The surface this nanobody covers is formed mainly by two helices and the end of a strand in a CobQ/CobB/MinD/ParA nucleotide binding domain-containing protein from Actinomycetes. All structures and outcomes here are computed, and real binding may differ.

Target: MARVHVIANQKGGVGKTTVTVNLAAVVADTLGGSTDAPPVLGVSTDPQASMLEWANRVGDALPFDFEQCHDNPALLSKLRDIDRYAHIFVDTPGSLEDESILRTVLAQADDVIVPLEPEPMSFSPAARSIQRLVVPLGVPWRVLLNNWDPRDGEADLTQTREYAAARGWPCFNTVVRHYKLHTRASAEGVTVVQYAKNRVALEARQDFFKLALEVLGGQGGTARHAAVSANGDPANDATVGVYGVNAGEHAREA

Starting nanobody: QVQLVESGGGLVQAGGSLRLSCAASGSNFSAYIMGWYRQAPGKERELVAAIAANGSSTYYADSVKGRFTISRDNAKNTVYLQMNSLKPEDTAVYYCAALLIAPSEFYWGQGTQVTVSS

Here is the predicted structure of the unmutated complex.
Amino acid sequence: MARVHVIANQKGGVGKTTVTVNLAAVVADTLGGSTDAPPVLGVSTDPQASMLEWANRVGDALPFDFEQCHDNPALLSKLRDIDRYAHIFVDTPGSLEDESILRTVLAQADDVIVPLEPEPMSFSPAARSIQRLVVPLGVPWRVLLNNWDPRDGEADLTQTREYAAARGWPCFNTVVRHYKLHTRASAEGVTVVQYAKNRVALEARQDFFKLALEVLGGQGGTARHAAVSANGDPANDATVGVYGVNAGEHAREA
Amino acid sequence: QVQLVESGGGLVQAGGSLRLSCAASGSNFSAYIMGWYRQAPGKERELVAAIAANGSSTYYADSVKGRFTISRDNAKNTVYLQMNSLKPEDTAVYYCAALLIAPSEFYWGQGTQVTVSS
Repeated sequence: MARVHVIANQKGGVGKTTVTVNLAAVVADTLGGSTDAPPVLGVSTDPQASMLEWANRVGDALPFDFEQCHDNPALLSKLRDIDRYAHIFVDTPGSLEDESILRTVLAQADDVIVPLEPEPMSFSPAARSIQRLVVPLGVPWRVLLNNWDPRDGEADLTQTREYAAARGWPCFNTVVRHYKLHTRASAEGVTVVQYAKNRVALEARQDFFKLALEVLGGQGGTARHAAVSANGDPANDATVGVYGVNAGEHAREA
Repeated sequence: QVQLVESGGGLVQAGGSLRLSCAASGSNFSAYIMGWYRQAPGKERELVAAIAANGSSTYYADSVKGRFTISRDNAKNTVYLQMNSLKPEDTAVYYCAALLIAPSEFYWGQGTQVTVSS
């Protein structure tokens, strides 16, 4: 069965589409080496077609398969049943008026990624989205600090982490930084794996590579969660400190 | 299923270099993302570096950027961590890790000790 990763926040402009496209691209690229059939699907449910226009501009260089599904609720209700894909990344609408589509997608989610800009005006809208839409699902979810500009210093990150911690919100260790490259990527028809090879572009790719490791590593191996203390030092070869890492340890280390 | 065996750890003076190796056994090495984690006494395990299956993407923790280099040799089923300009704060047990994305599987090595003396 495919793993369905839903990128959700009902505040506009938090970078859901950029996260969806570039996370899918990095996951497909890291599997790659094969262009024949990367087992990654990107799905747009936003009727504003911005992800579709981006995918069309990338064209044949798009490293993952893409579907625009705002008008296909039958597909949206069966995402995890699509055998061809190992990972499906879903961009969601930023409007409450699309709630039945959003709930259909969220019912398919194996996990939810909630992008949050590190600025106080974003906090209450994110809190309402989390409380109303995400927490009731009972699926794993984490906040992604997105669009952080290092030139603004770390105070905004610290404040945002404190706000999340006060509410018991799990956060990714990864912070996706704000780069000029990201703000122009859709118009230029590129994803993060296609940026020009300079230091800033390599840093931008590394943000999404680290995110991919956290998204996929923390989810992997539920069946491989060993009863690890039965035979001595299994903690050292333990199932994925990734489970413990995503649930607590990585939240403090990155 | 994959088994991971680290080697190359040891004692080194500050400013020195070490090269860690992680030999993987089992099929499908070229399908794994490979990584190095470390755990210092009293601290949590942290990701140090990672490399995509095809080598196209790498990650480095800020504390090691410019000093450490991850690489892989898929013909030898081996991932390396070249550690230069070592500092006492690099002292830790270093663990090799392998992540298969499809299906999602994650494996650890047994670890190798690196000790950097002042």

Numbering runs sequentially along each chain, with no antibody scheme. One target helix carries V27, D29, T30 and L31, the other runs from R205 to G217, and the strand supplies H87. At the start, the binder's I33 in CDR1 and A50, A52, S57 and Y59 in CDR2 surround target F209, while CDR3 reaches toward L31, H87 and L216. Each mutant is compared with the parent, meaning the best design so far.

## Mutant 1: S104K/E105W

What follows from placing lysine and tryptophan side by side in CDR3?

Result: The mutant scores far below the parent and is dropped. Binder S104 only grazes target R3, H87 and L216, and E105 has no consistent partner. The mutant cannot be placed reliably, so its contacts are unknown. Added bulk or a positive charge near R3 could be responsible, but neither replacement is tested alone.

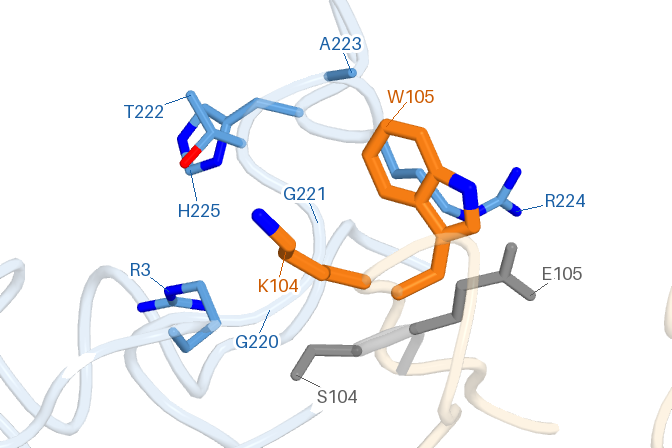
S104K/E105W laid onto the parent's pose near target R3 and G220 to H225, with old side chains gray, new ones orange and target residues blue. Here and below, any dashes link polar atoms that lie close in one sampled model; only those that persist from model to model count as bonds in the text.

## Mutant 2: S56R

How does arginine compare with serine at this CDR2 position?

Result: Predicted binding is essentially unchanged, so the parent stays. Binder S56 hydrogen-bonds to target D29 and, through backbone, to R205. R56 instead forms a salt bridge with D29, and in the shifted pose binder F106 and Y107 reach target R224 and A226. The charge pair may simply repay the hydrogen bonds it displaces.

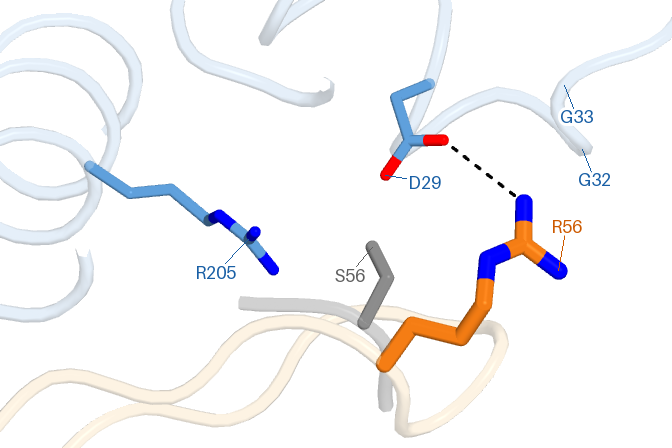
S56R with target D29, G32, G33 and R205.

## Mutant 3: Y107F

Does removing the tyrosine hydroxyl at the end of CDR3 matter?

Result: The predicted effect is neutral, and Y107 remains. Neither ring holds a lasting contact with the target, so the hydroxyl apparently has little to contribute. The pose moves and binder S104 gains a hydrogen bond to the backbone of target L216, without net benefit.

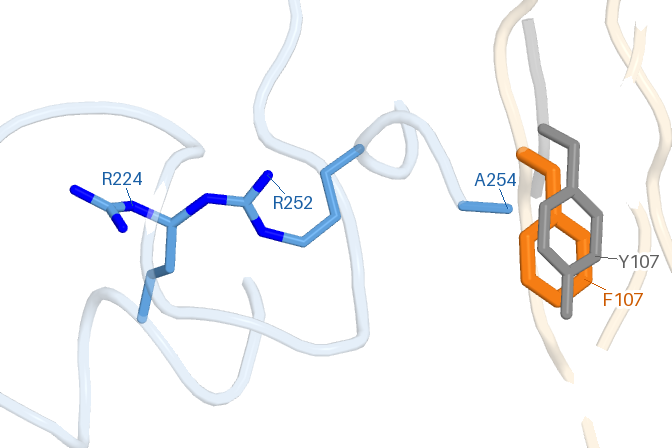
Y107F with target R224, R252 and A254.

## Mutant 4: A53R

What happens when a CDR2 alanine becomes a long, charged arginine?

Result: This replacement is predicted to weaken binding greatly and is discarded. Binder A53 just brushes target T30, whereas R53 lies against L31 and hydrogen-bonds to its backbone. The pose changes, and binder S104 also bonds to target R3. These gains do not explain the loss, though fitting so large a residue may disturb the rest of the interface.

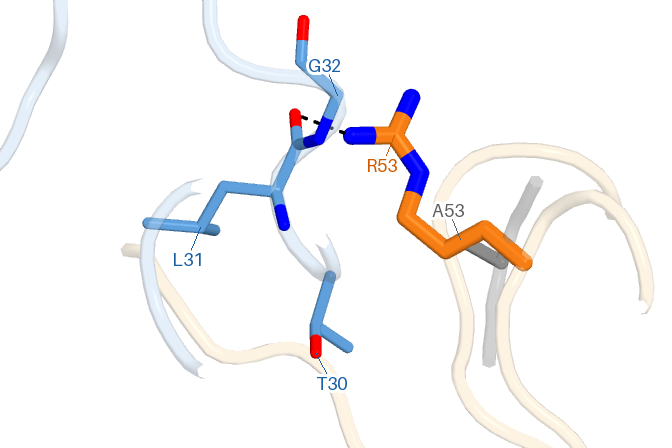
A53R with target T30, L31 and G32.

## Mutant 5: S57G/L99P

How does the binder fare with glycine in CDR2 and proline in CDR3?

Result: It is a much poorer predicted binder, and the parent is retained. Binder S57 rests on target F209 and L99 on G217, but the mutant has no dependable pose. Glycine removes a side chain and loosens the backbone, while proline restricts it. Either could unsettle its loop, and the pair does not tell us which.

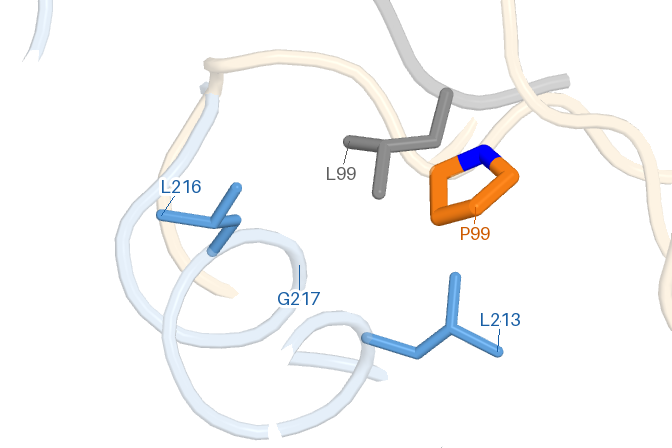
L99P laid onto the parent's pose, with target L213, L216 and G217.

## Mutant 6: A50V

What is the effect of a slightly larger hydrophobic residue at the start of CDR2?

Result: The predicted effect is strongly negative, so A50 stays. This binder alanine sits against target F209, and with valine the complex is no longer modelled with confidence. The likely reason is that a methyl group already fills the space beside the ring.

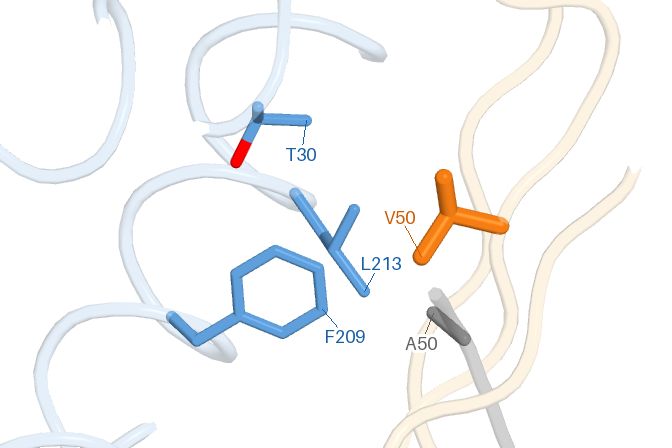
A50V with target T30, F209 and L213.

## Mutant 7: F106L/Y107Q

What comes of exchanging two CDR3 aromatics for leucine and glutamine?

Result: The mutant scores level with the parent and is not adopted. Binder residue 106 skims target G217 before and after, and residue 107 stays without a regular partner. As the pose adjusts, binder L99 gains target L213, while A52 loses T30 and I101 loses its packing on H87. Neither ring seems essential here.

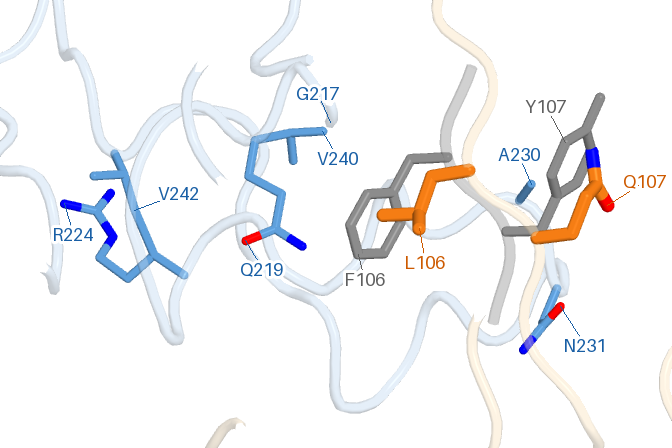
F106L/Y107Q with target residues including G217, Q219 and R224.

## Mutant 8: A50I

How does isoleucine perform at position 50 in CDR2?

Result: A large weakening of binding is predicted, and alanine is kept. The packing of binder A50 on target F209 again gives way to an uncertain pose. Valine and isoleucine both branch close to the backbone, which supports the inference that this spot has no room for such bulk, even when it is hydrophobic.

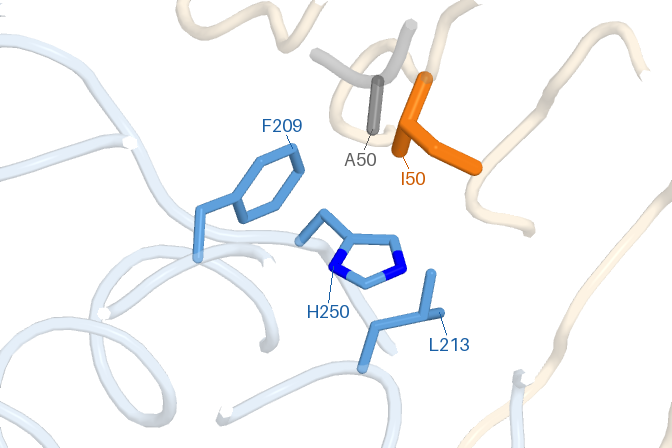
A50I with target F209, L213 and H250.

## Mutant 9: T58N

Does swapping one polar CDR2 residue for another make a difference?

Result: There is no appreciable change in predicted binding, and the parent stands. Binder T58 and N58 both make a backbone hydrogen bond with target Q206, despite some movement of the pose. A main-chain interaction can plausibly survive a change of side chain.

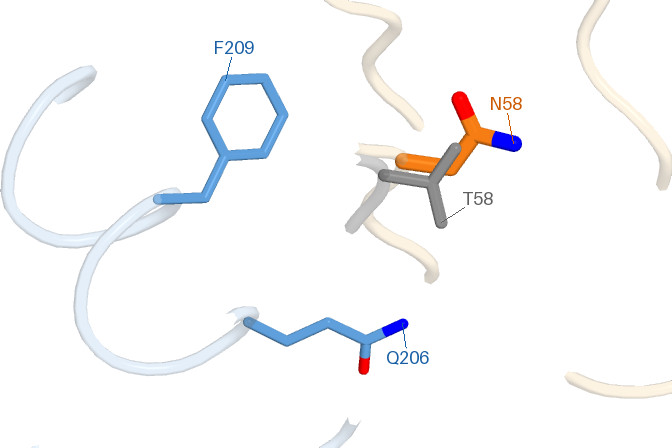
T58N with target Q206 and F209.

## Mutant 10: I101V

What does shortening a CDR3 isoleucine by one carbon do?

Result: I101V is predicted to strengthen binding and becomes the parent. Binder I101 nestles among target V27, L31, H87 and L216. V101 gives up packing on V27 and H87 but keeps L31, L216 and the backbone hydrogen bond to H87. Since the pose shifts, the smaller residue may let the loop settle more comfortably into this hydrophobic patch.

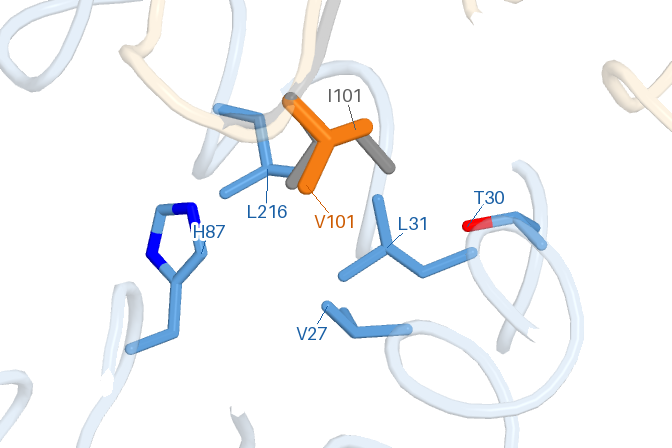
I101V with target V27, T30, L31, H87 and L216.

## Mutant 11: A102W

With V101 in place, how does tryptophan fare at the next CDR3 position?

Result: The mutant scores below the parent and is set aside. Binder A102 has only a glancing contact with target A86, which W102 turns into firm packing. However, the binder moves and its N54 loses a hydrogen bond to the backbone of target D29. The local gain seems to come at the expense of CDR2.

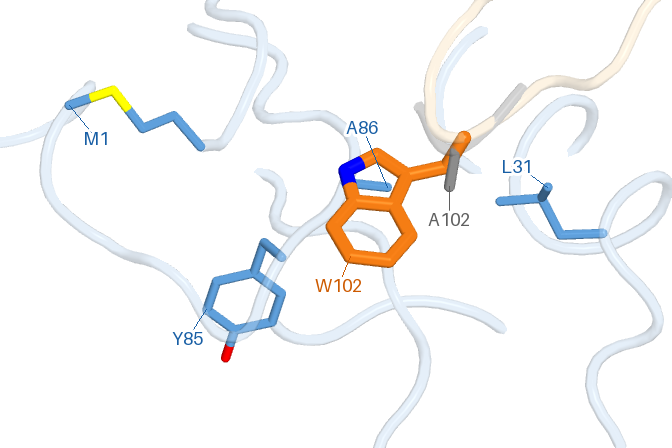
A102W with target M1, L31, Y85 and A86.

## Mutant 12: Y107F

What does this CDR3 replacement do in the parent that carries V101?

Result: The two designs are comparable predicted binders, so tyrosine stays. Binder Y107 lightly touches target H225, and F107 lightly touches R224. Such marginal contact with a target loop probably gives little reason to prefer either ring.

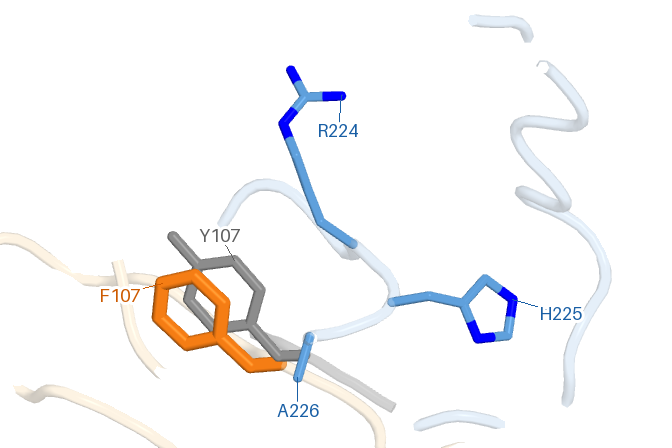
Y107F with target R224, H225 and A226.

## Mutant 13: L99R

What if a leucine near the start of CDR3 becomes arginine?

Result: The predicted effect is negative, and leucine is retained. In the current parent, binder L99 packs against target L216. R99 merely grazes L216 and G217 in an altered pose. This nonpolar end of the helix probably suits leucine better than a charged group that finds no partner.

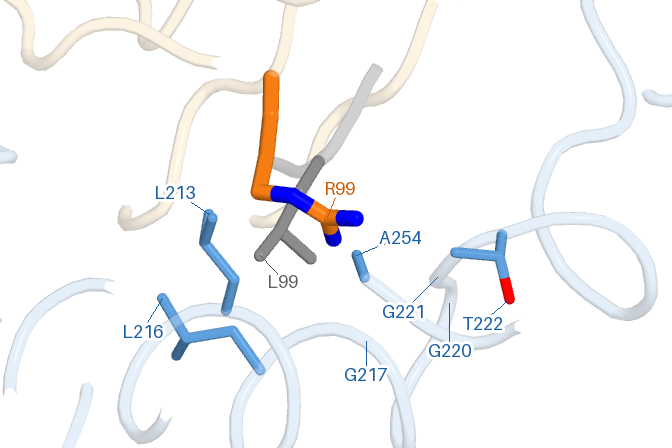
L99R with target residues including L213, L216 and G217.

## Mutant 14: S57L/T58I

What is the outcome of making two adjacent CDR2 residues hydrophobic?

Result: The double mutant is a better predicted binder and takes over as parent. Binder S57 hydrogen-bonds to target R205 and touches F209, whereas L57 packs against both. T58 has only faint contact with Q206 and F209 in the outgoing parent, and I58 restores the backbone bond to Q206. The shifted pose also links binder S104 to target R3. Leucine plausibly suits the ring and the aliphatic stem of the arginine, but the credit belongs to the pair.

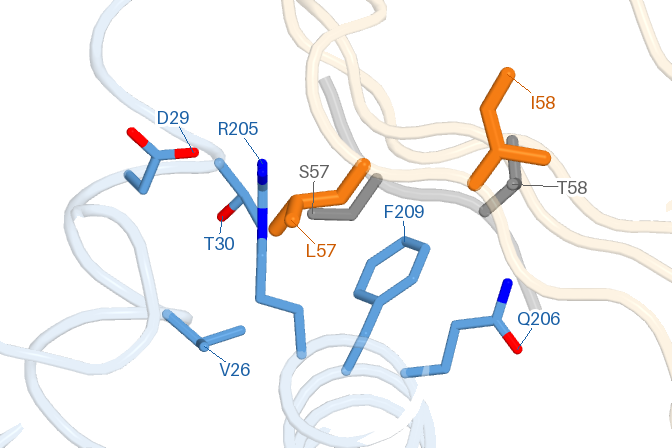
S57L/T58I with target V26, D29, T30, R205, Q206 and F209.

## Mutant 15: Y32N

How does asparagine compare with tyrosine in CDR1?

Result: Y32N scores above the parent and is carried forward with the three earlier replacements. Binder Y32 has no persistent target contact, and N32 only brushes T30 and L31. In the new pose, binder N54 gains a hydrogen bond to target D29 and L57 packs on D29, while the bond from S104 to R3 disappears. The benefit therefore looks indirect, perhaps through better seating of CDR2.

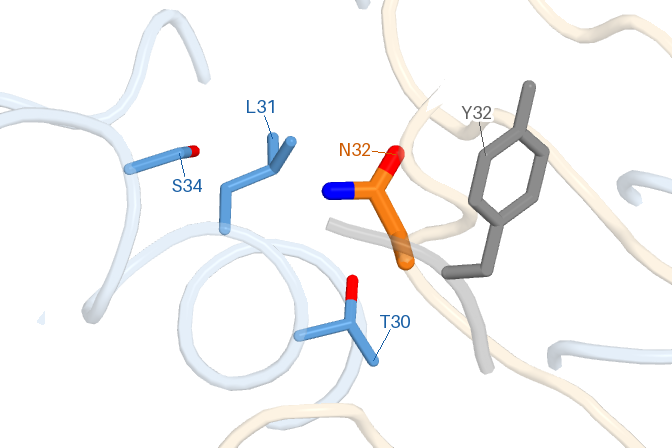
Y32N with target T30, L31 and S34.

## Mutant 16: Y107H

What does histidine do at position 107 of CDR3?

Result: Predicted binding holds about steady, and the parent is kept. Binder Y107 now leans on target R224, while H107 has no stable contact and the pose shifts. Losing this packing at no evident cost suggests that it contributes little.

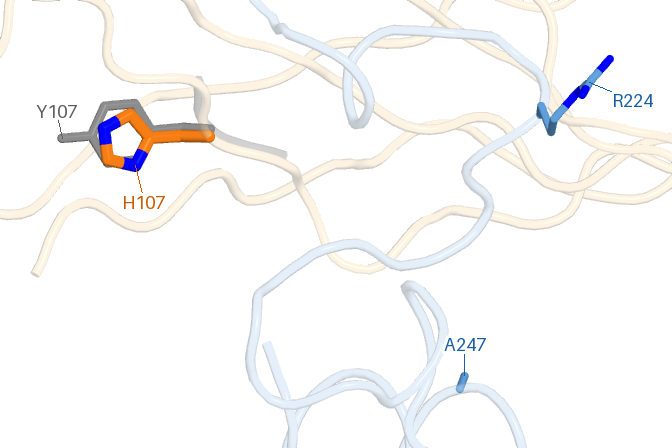
Y107H with target R224 and A247.

## The resulting design

The best design overall is Y32N/S57L/T58I/I101V. It is a far better predicted binder than the starting nanobody, and its interface is modelled with confidence.

Final sequence: QVQLVESGGGLVQAGGSLRLSCAASGSNFSANIMGWYRQAPGKERELVAAIAANGSLIYYADSVKGRFTISRDNAKNTVYLQMNSLKPEDTAVYYCAALLVAPSEFYWGQGTQVTVSS

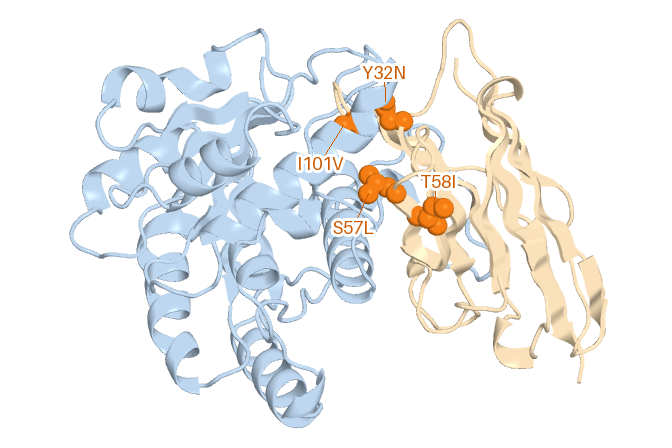
The whole final complex, with the target pale blue, the binder pale orange and the side chains that differ from the start as orange spheres.

## What this target wants

The predictions favor close packing around target F209, supplied by binder I33, A50, L57 and Y59. Position 50 does best as alanine, and leucine at 57 is favored together with isoleucine at 58. Target D29 takes hydrogen bonds from the small polar binder residues N54 and S56, and a salt bridge from position 56 offers no advantage. Nearby, asparagine is preferred to tyrosine at binder position 32.

At the patch formed by target L31 and L216, the predictions favor modest hydrophobic side chains in CDR3: leucine at 99, alanine at 102, and valine at 101, which also makes a backbone bond with target H87. Binder F106 and Y107 reach target R224, but position 107 tolerates every replacement tried.

The changes predicted to hurt are branched residues at binder position 50, arginine at 53 or 99, tryptophan at 102, and the pairs S104K/E105W and S57G/L99P. Across this surface, the models tend to reward a comfortable fit over extra contacts from larger side chains.